Interviewer: The target is an Hpt domain-containing protein from Arthrobacter: MAANKRPPLVTWSVLRRLEDEFDDPAPARSFVRDFIAYWDDRYLRLVHTVEGGDAAASLDALLSVRITATMIGATRLARLTADLESTLKRGDLGAVAEGLPEMKDCAAATIRELTRKYVNTER

The starting nanobody, numbered sequentially along its chain, is: QVQLVESGGGLVQAGGSLRLSCAASGIIIRFFFMAWYRQDPGKQRALVARIFDSGLIYYDDSVKGRFTISRDNAKNTVHLQMNSLKPEDTAVYYCNAQDFLTEEHYWGQGTQVTVSS

This is the structural model for those sequences.
Amino acid sequence: MAANKRPPLVTWSVLRRLEDEFDDPAPARSFVRDFIAYWDDRYLRLVHTVEGGDAAASLDALLSVRITATMIGATRLARLTADLESTLKRGDLGAVAEGLPEMKDCAAATIRELTRKYVNTER
Amino acid sequence: QVQLVESGGGLVQAGGSLRLSCAASGIIIRFFFMAWYRQDPGKQRALVARIFDSGLIYYDDSVKGRFTISRDNAKNTVHLQMNSLKPEDTAVYYCNAQDFLTEEHYWGQGTQVTVSS
Repeated sequence: MAANKRPPLVTWSVLRRLEDEFDDPAPARSFVRDFIAYWDDRYLRLVHTVEGGDAAASLDALLSVRITATMIGATRLARLTADLESTLKRGDLGAVAEGLPEMKDCAAATIRELTRKYVNTER
Repeated sequence: QVQLVESGGGLVQAGGSLRLSCAASGIIIRFFFMAWYRQDPGKQRALVARIFDSGLIYYDDSVKGRFTISRDNAKNTVHLQMNSLKPEDTAVYYCNAQDFLTEEHYWGQGTQVTVSS
């Protein structure tokens, strides 16, 4: 039996489809590099909104992470973020805050995989 | 240099239709939240419609069922189909692009929509 249905850190077919929207891979690769470069700042802003009790800003930040993670094929991060969005919509900001360390760890692992297997492999 | 150029505004009778277009250059709209805002004289710009990449769309309650936002990533354009126009829809309409990652906003120069009784 499959022990769980946890998505992989990166679903490479999704990222390949993003590349295929363009005549060359440069736009997609540039976006992945920017995703990596801005992640720490985006995470800190999310933490600030959650710890500050700003549910609307927290939801906006979570939506932004989910959309961008989905776009580049960071499907584990996207799933985890969607779960946090649902928790926030139920009004449980405390449970969102408790889930942020797991989100940070997932993003770090995702970024390491993207860096090693995508950014550093230059096509 | 980012440029957003709106077109398609004008004068129309109540009940009529207009289609606004926004042509973007200097950005790839695939990586942006695209939106239309309106501005009444002396007021702040107000969100009318926003389209997210995933097909998730927001509309202000006053335009639901009458306005449709759409995007064409290949042509790097965004549109606002405005049906069943009312005199209260009269405003300057602005195209807006918000960077997914930096959250920075870019604005067009606006296009006037005037709906006569």

Designer: Every structure and outcome here comes from computation, not measurement.

Interviewer: Would tyrosine in place of the binder's Arg30, Phe31 and Thr102 compromise its hold?

Designer: Yes, the predicted hold is far weaker, so the start remains the running best. In CDR1, Arg30 forms a salt bridge with target Glu21, and Phe31 sits against the target's Leu18, Phe22, Pro27, Phe31 and Met71. In CDR3, Thr102 touches target Tyr38. Losing the charge or burying a hydroxyl could hurt, but the variant has no reliable placement to inspect.

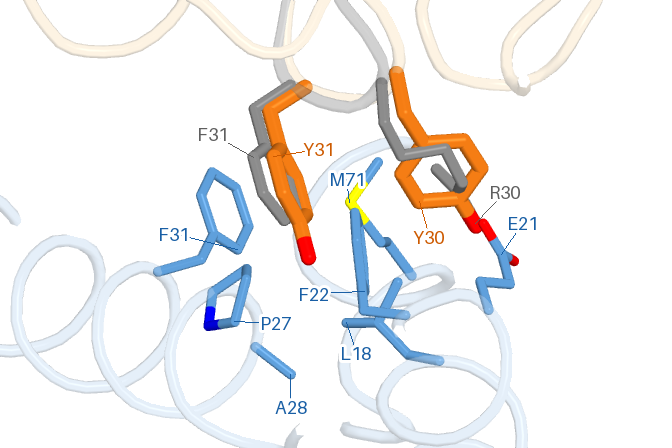
Tyrosines at binder positions 30 and 31, overlaid on the earlier pose near target Glu21, Phe22 and Met71, with old side chains gray, new ones orange and target residues blue. Throughout, dashed lines are the polar contacts of just the one model drawn; some don't hold up in repeat predictions, and the text doesn't count them.

Interviewer: Does phenylalanine in place of Leu101 retain, exceed or fall short of the running best's binding?

Designer: It is predicted to exceed it, and becomes the running best. Both side chains contact the target's Phe31, Asp34, Phe35, Tyr38, Arg42 and Thr68, but a ring may suit these aromatic surroundings better. The backbone at 101 also gains a hydrogen bond to target Arg45.

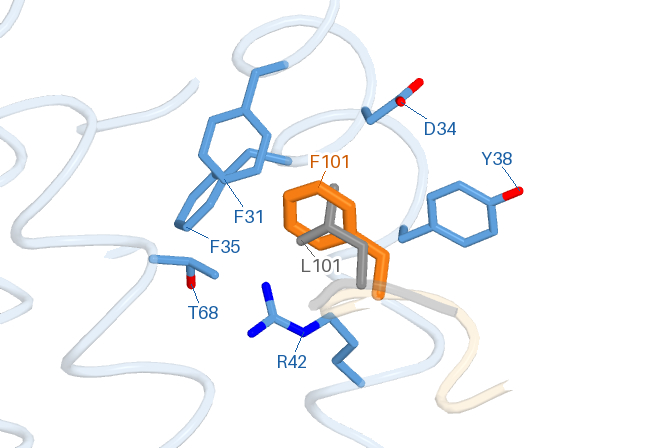
Phenylalanine in place of Leu101, beside target Phe31, Phe35 and Tyr38.

Interviewer: Is the interaction reinforced by lysine in place of Arg30, methionine in place of Phe101 and asparagine in place of Thr102?

Designer: No, it is predicted to be badly undermined, so these are dropped. Lys30 keeps the salt bridge and Asn102 still meets target Tyr38. Met101 keeps the ring's neighbours but loses the bond to target Arg45. The pose shifts, pulling binder Phe100 off target Phe31, and no single change can be blamed.

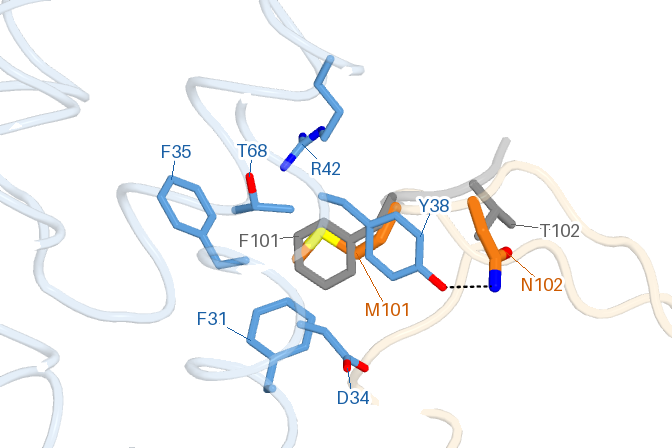
Methionine at binder position 101 and asparagine at 102, near target Phe35 and Tyr38.

Interviewer: What affinity change is expected from tyrosine in place of Phe31 and Phe33, with threonine in place of Phe101?

Designer: A large predicted decrease, and none is kept. Binder Phe33 normally touches target Ser64 and Ile67. Both variants with Tyr31 fail to settle into a credible pose, which casts suspicion on it, though the other changes could be responsible.

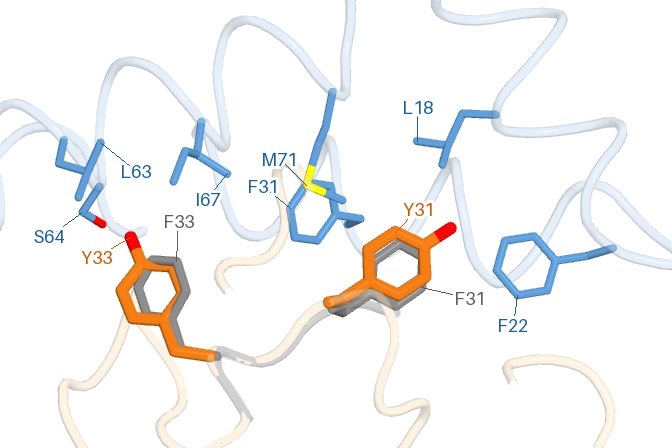
Tyrosines at binder positions 31 and 33, overlaid on the earlier pose near target Phe22, Ile67 and Met71.

Interviewer: Would the hold suffer with leucine in place of Phe31 and Phe101, methionine in place of Leu56 and arginine in place of Phe100?

Designer: Yes, severely by prediction, and the running best stands. Leu56 in CDR2 rests on target Leu63, and Phe100 on target Phe31, Thr68 and Met71. Arginine may bring charge into that largely nonpolar patch, but the pose is too uncertain to tell.

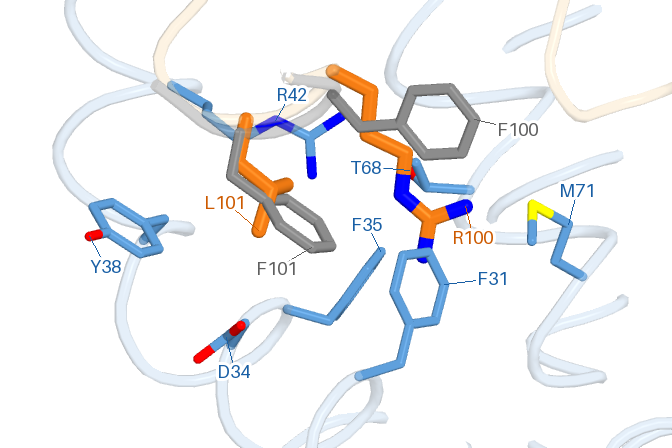
Arginine at binder position 100 and leucine at 101, overlaid on the earlier pose near target Phe31, Tyr38 and Met71.

Interviewer: How does binding compare with methionine in place of Phe31 and isoleucine in place of Phe52 and Phe101?

Designer: It is predicted to fall far short, so we keep none. Met31 loses target Leu18 and Pro27, Ile52 in CDR2 loses target Leu63, and Ile101 loses the bond to target Arg45. Binder Phe33 also comes away. Removing these rings together probably leaves the surface underfilled.

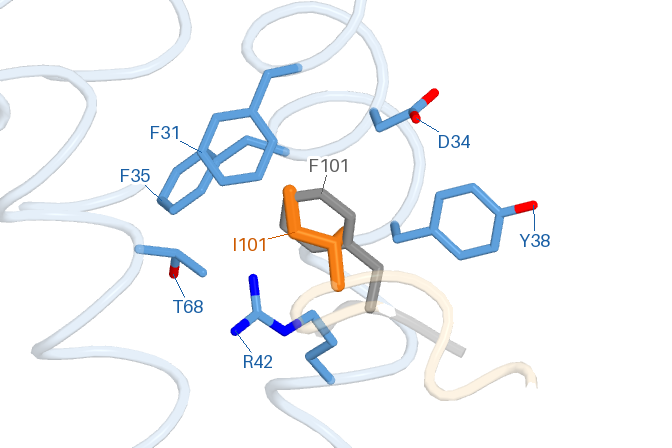
Isoleucine in place of Phe101, beside target Phe31, Phe35 and Tyr38.

Interviewer: Do phenylalanine in place of Ile28, leucine in place of Phe31 and proline in place of Phe100 reinforce the interaction?

Designer: Yes, the prediction improves, and this becomes the running best. Phe28 in CDR1 covers target Phe22 and Pro27, as isoleucine did. Leu31 gives up target Leu18 and Met71, which binder Arg30 and Asp53 respectively pick up. Pro100 keeps target Phe31 and Thr68 but loses Met71. The contacts don't explain the gain, though proline may stiffen CDR3 in a useful shape.

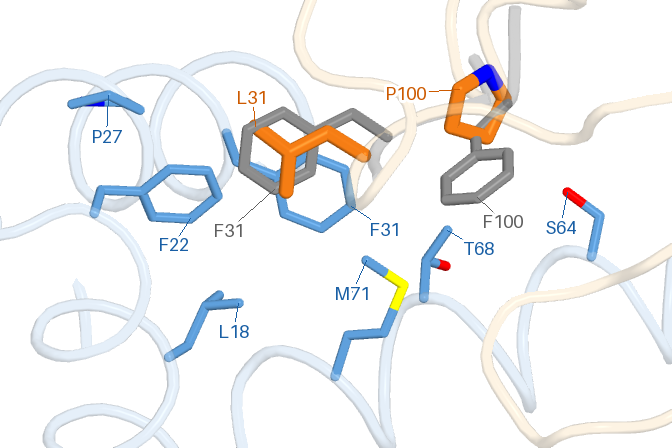
Leucine at binder position 31 and proline at 100, near target Phe22, Phe31 and Thr68.

Interviewer: What is expected from tyrosine in place of Phe52, proline in place of Asp53, leucine in place of Ser54 and serine in place of Thr102?

Designer: An increase in predicted affinity, and all are carried forward. Ser54 has no steady partner, whereas Leu54 reaches target Ile67, Thr70 and Met71. Pro53 adds target Ile67 to its contact with Met71, while Tyr52 and Ser102 keep their predecessors' partners. A more hydrophobic CDR2 plausibly suits this helical surface, although no change is isolated. The gain comes despite binder Asp99 now lying near the like-charged target Asp34.

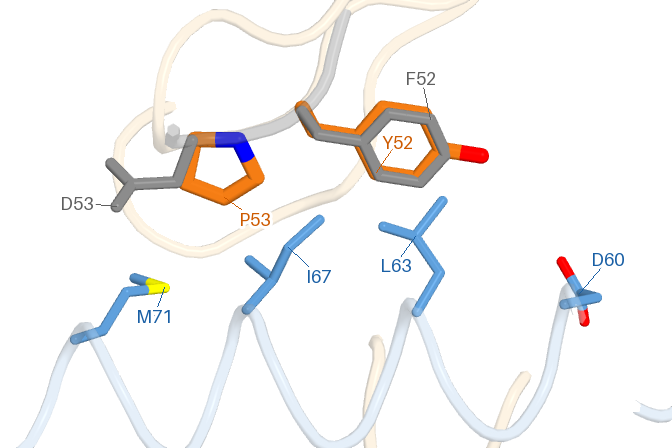
Tyrosine at binder position 52 and proline at 53, near target Leu63, Ile67 and Met71.

Interviewer: Would asparagine in place of Arg30 and Phe101, with isoleucine in place of Leu56, compromise the hold?

Designer: Unlikely; the predicted hold is about the same, and the running best stays. Asn30 trades the salt bridge for a hydrogen bond to target Glu21, and Ile56 moves from target Leu63 to Ile67. Asn101 hydrogen-bonds to target Arg42 and the backbone of target Phe31, perhaps compensating for the missing ring.

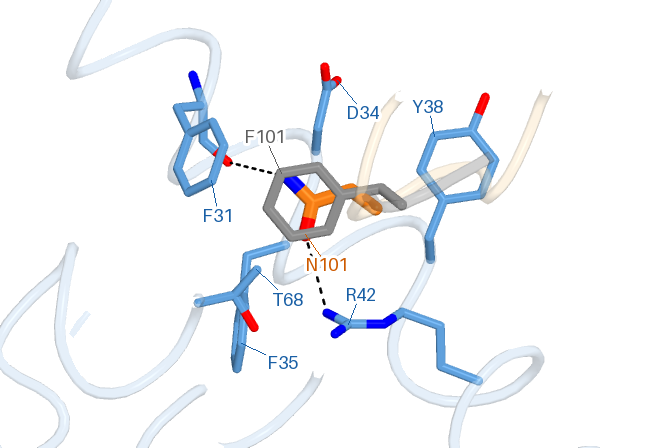
Asparagine in place of Phe101, near target Phe31, Tyr38 and Arg42.

Interviewer: Does lysine in place of Arg30, on its own, exceed, retain or fall short of the running best's binding?

Designer: It retains the predicted binding, so arginine stays. Lysine preserves the salt bridge with target Glu21 and contact with Phe22, and adds a hydrogen bond to Glu21's backbone. The running best's backbone hydrogen bond from Pro100 to target Ser64 disappears at no evident cost.

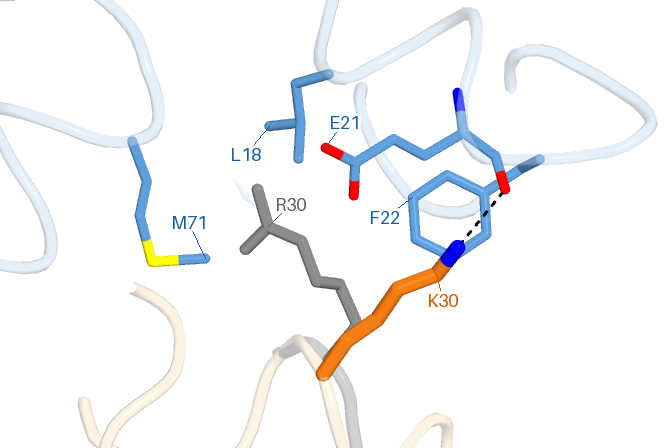
Lysine in place of Arg30, beside target Glu21 and Phe22.

Interviewer: Is the interaction reinforced by isoleucine in place of Phe28 and Leu31, with tyrosine in place of Arg30?

Designer: No, it is predicted to weaken, and these are set aside. Ile28 keeps the same partners, and Ile31 exchanges target Pro27 for Met71. Tyr30 touches target Glu21 without a salt bridge or hydrogen bond, which may account for part of the loss.

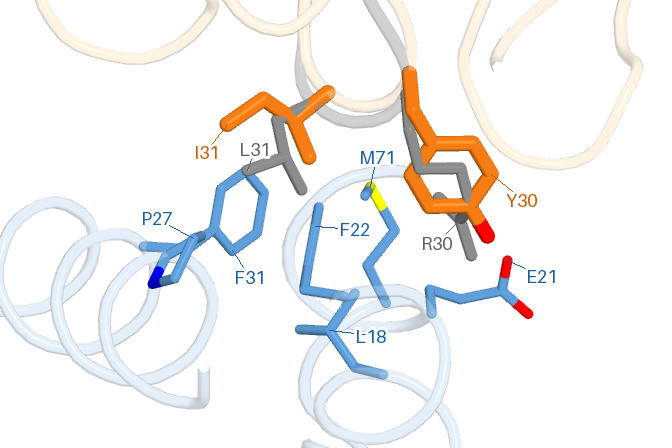
Tyrosine at binder position 30 and isoleucine at 31, near target Glu21, Phe22 and Pro27.

Interviewer: What affinity change is expected for aspartate in place of Phe101?

Designer: A predicted decrease, so phenylalanine stays. Aspartate gains a salt bridge with target Arg42 but loses Thr68. It also puts a negative charge among aromatic rings and beside target Asp34. Since the variant with neutral asparagine holds level, charge is a likelier problem than polarity.

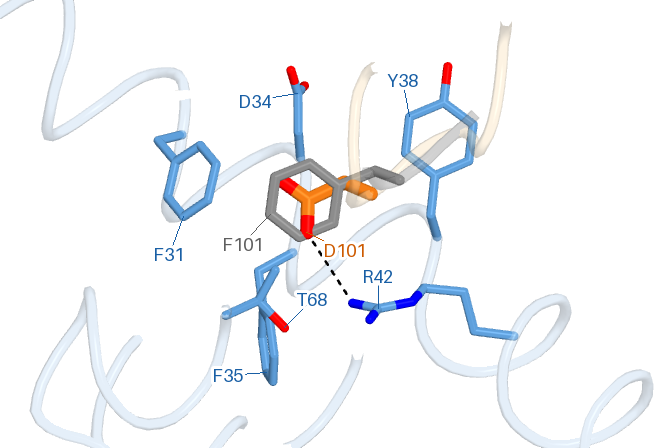
Aspartate in place of Phe101, near target Asp34, Phe35 and Arg42.

Interviewer: Would leucine in place of Phe101 loosen the hold?

Designer: Probably not; the prediction is about level, and the running best is unchanged. Leucine keeps target Phe31, Asp34, Phe35 and Thr68 but loses Tyr38 and Arg42. The ring's earlier advantage therefore seems to depend on the rest of the binder.

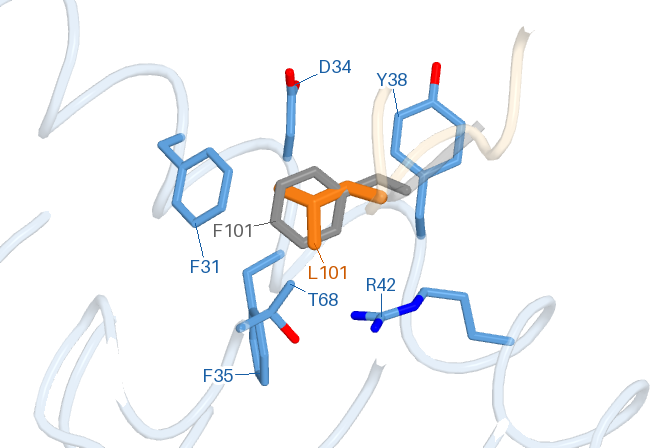
Leucine in place of Phe101, near target Phe31, Phe35 and Thr68.

Interviewer: How does binding compare with leucine in place of Arg30 and Pro53, plus isoleucine in place of Leu56?

Designer: It is predicted to fall short, and is not kept. Leu53 adds contact with target Phe31, and Ile56 again shifts to target Ile67. Leu30 cannot form a polar bond with target Glu21. That, or losing proline's rigidity, may outweigh the added contact.

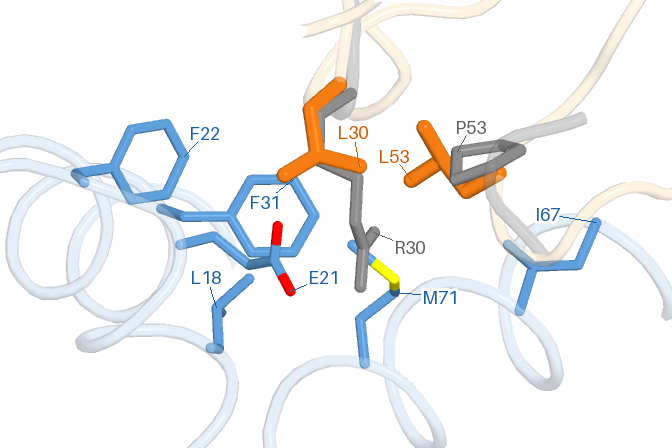
Leucines at binder positions 30 and 53, near target Glu21, Ile67 and Met71.

Interviewer: Is the interaction reinforced by tyrosine in place of Phe28, lysine in place of Leu54, and isoleucine in place of Phe101 and Glu103?

Designer: No, it is likely undermined, and the running best stands. Tyr28 keeps its partners, but Lys54 makes no lasting contact, Ile101 loses target Thr68, and Ile103 in CDR3 forfeits the salt bridge with target Arg45. Any of these losses could contribute.

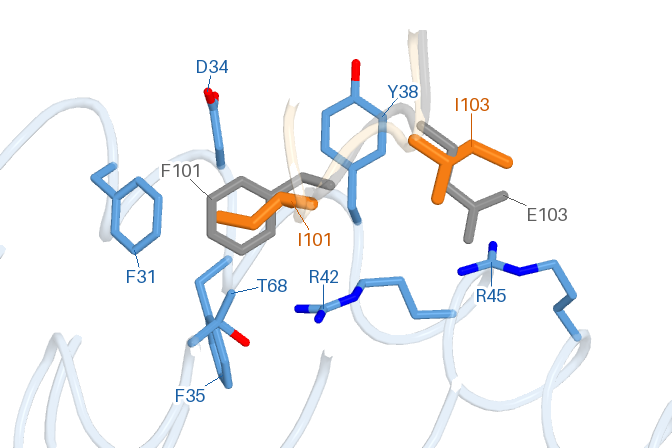
Isoleucines at binder positions 101 and 103, near target Tyr38, Arg42 and Arg45.

Interviewer: What is expected from tryptophan in place of Tyr52, histidine in place of Leu54 and proline in place of Leu56?

Designer: A large fall in predicted affinity, so these are rejected. Trp52 additionally reaches target Asp60, and Pro56 reaches target Ile67, but His54 loses leucine's contacts. Binder Phe28 and Leu31 also leave target Pro27, suggesting that reshaping CDR2 disturbs CDR1.

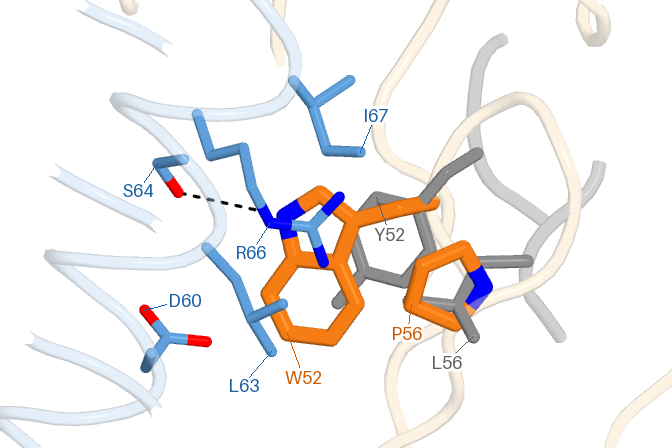
Tryptophan at binder position 52 and proline at 56, near target Asp60, Leu63 and Ile67.

Interviewer: Which design is best overall?

Designer: The eighth variant, with a confidently modelled interface and far better predicted binding than the start: QVQLVESGGGLVQAGGSLRLSCAASGIFIRLFFMAWYRQDPGKQRALVARIYPLGLIYYDDSVKGRFTISRDNAKNTVHLQMNSLKPEDTAVYYCNAQDPFSEEHYWGQGTQVTVSS

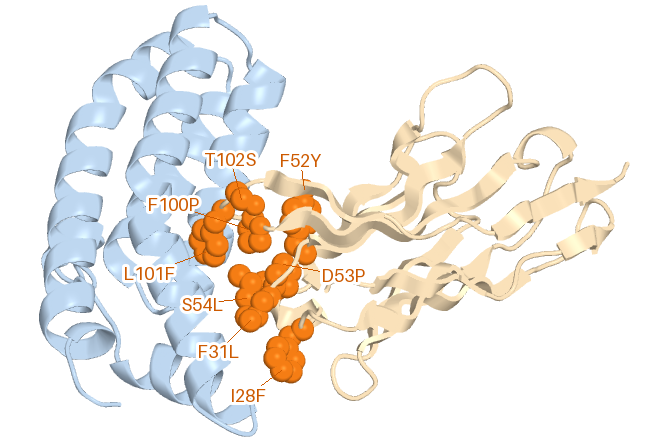
The final complex, with the target pale blue, the binder pale orange and side chains that differ from the start as orange spheres.

Interviewer: What does this target want from a binder?

Designer: The predictions favor broad hydrophobic coverage with polar partners alongside. In CDR1, Phe28 and Leu31 cover target Phe22 and Pro27, while position 30 does best with arginine, lysine or perhaps asparagine bonding to target Glu21. In CDR2, Tyr52, Pro53, Leu54 and Leu56 cover target Leu63, Ile67, Thr70 and Met71. In CDR3, Pro100 meets target Thr68, Glu103 pairs with target Arg45, and position 101 suits an uncharged side chain, such as phenylalanine or leucine, against target Phe31 and Phe35.

The predictions disfavor aspartate at 101. Less certainly, because they come with other changes, they also disfavor tyrosine or leucine at 30, tyrosine at 31, and lysine or histidine at 54.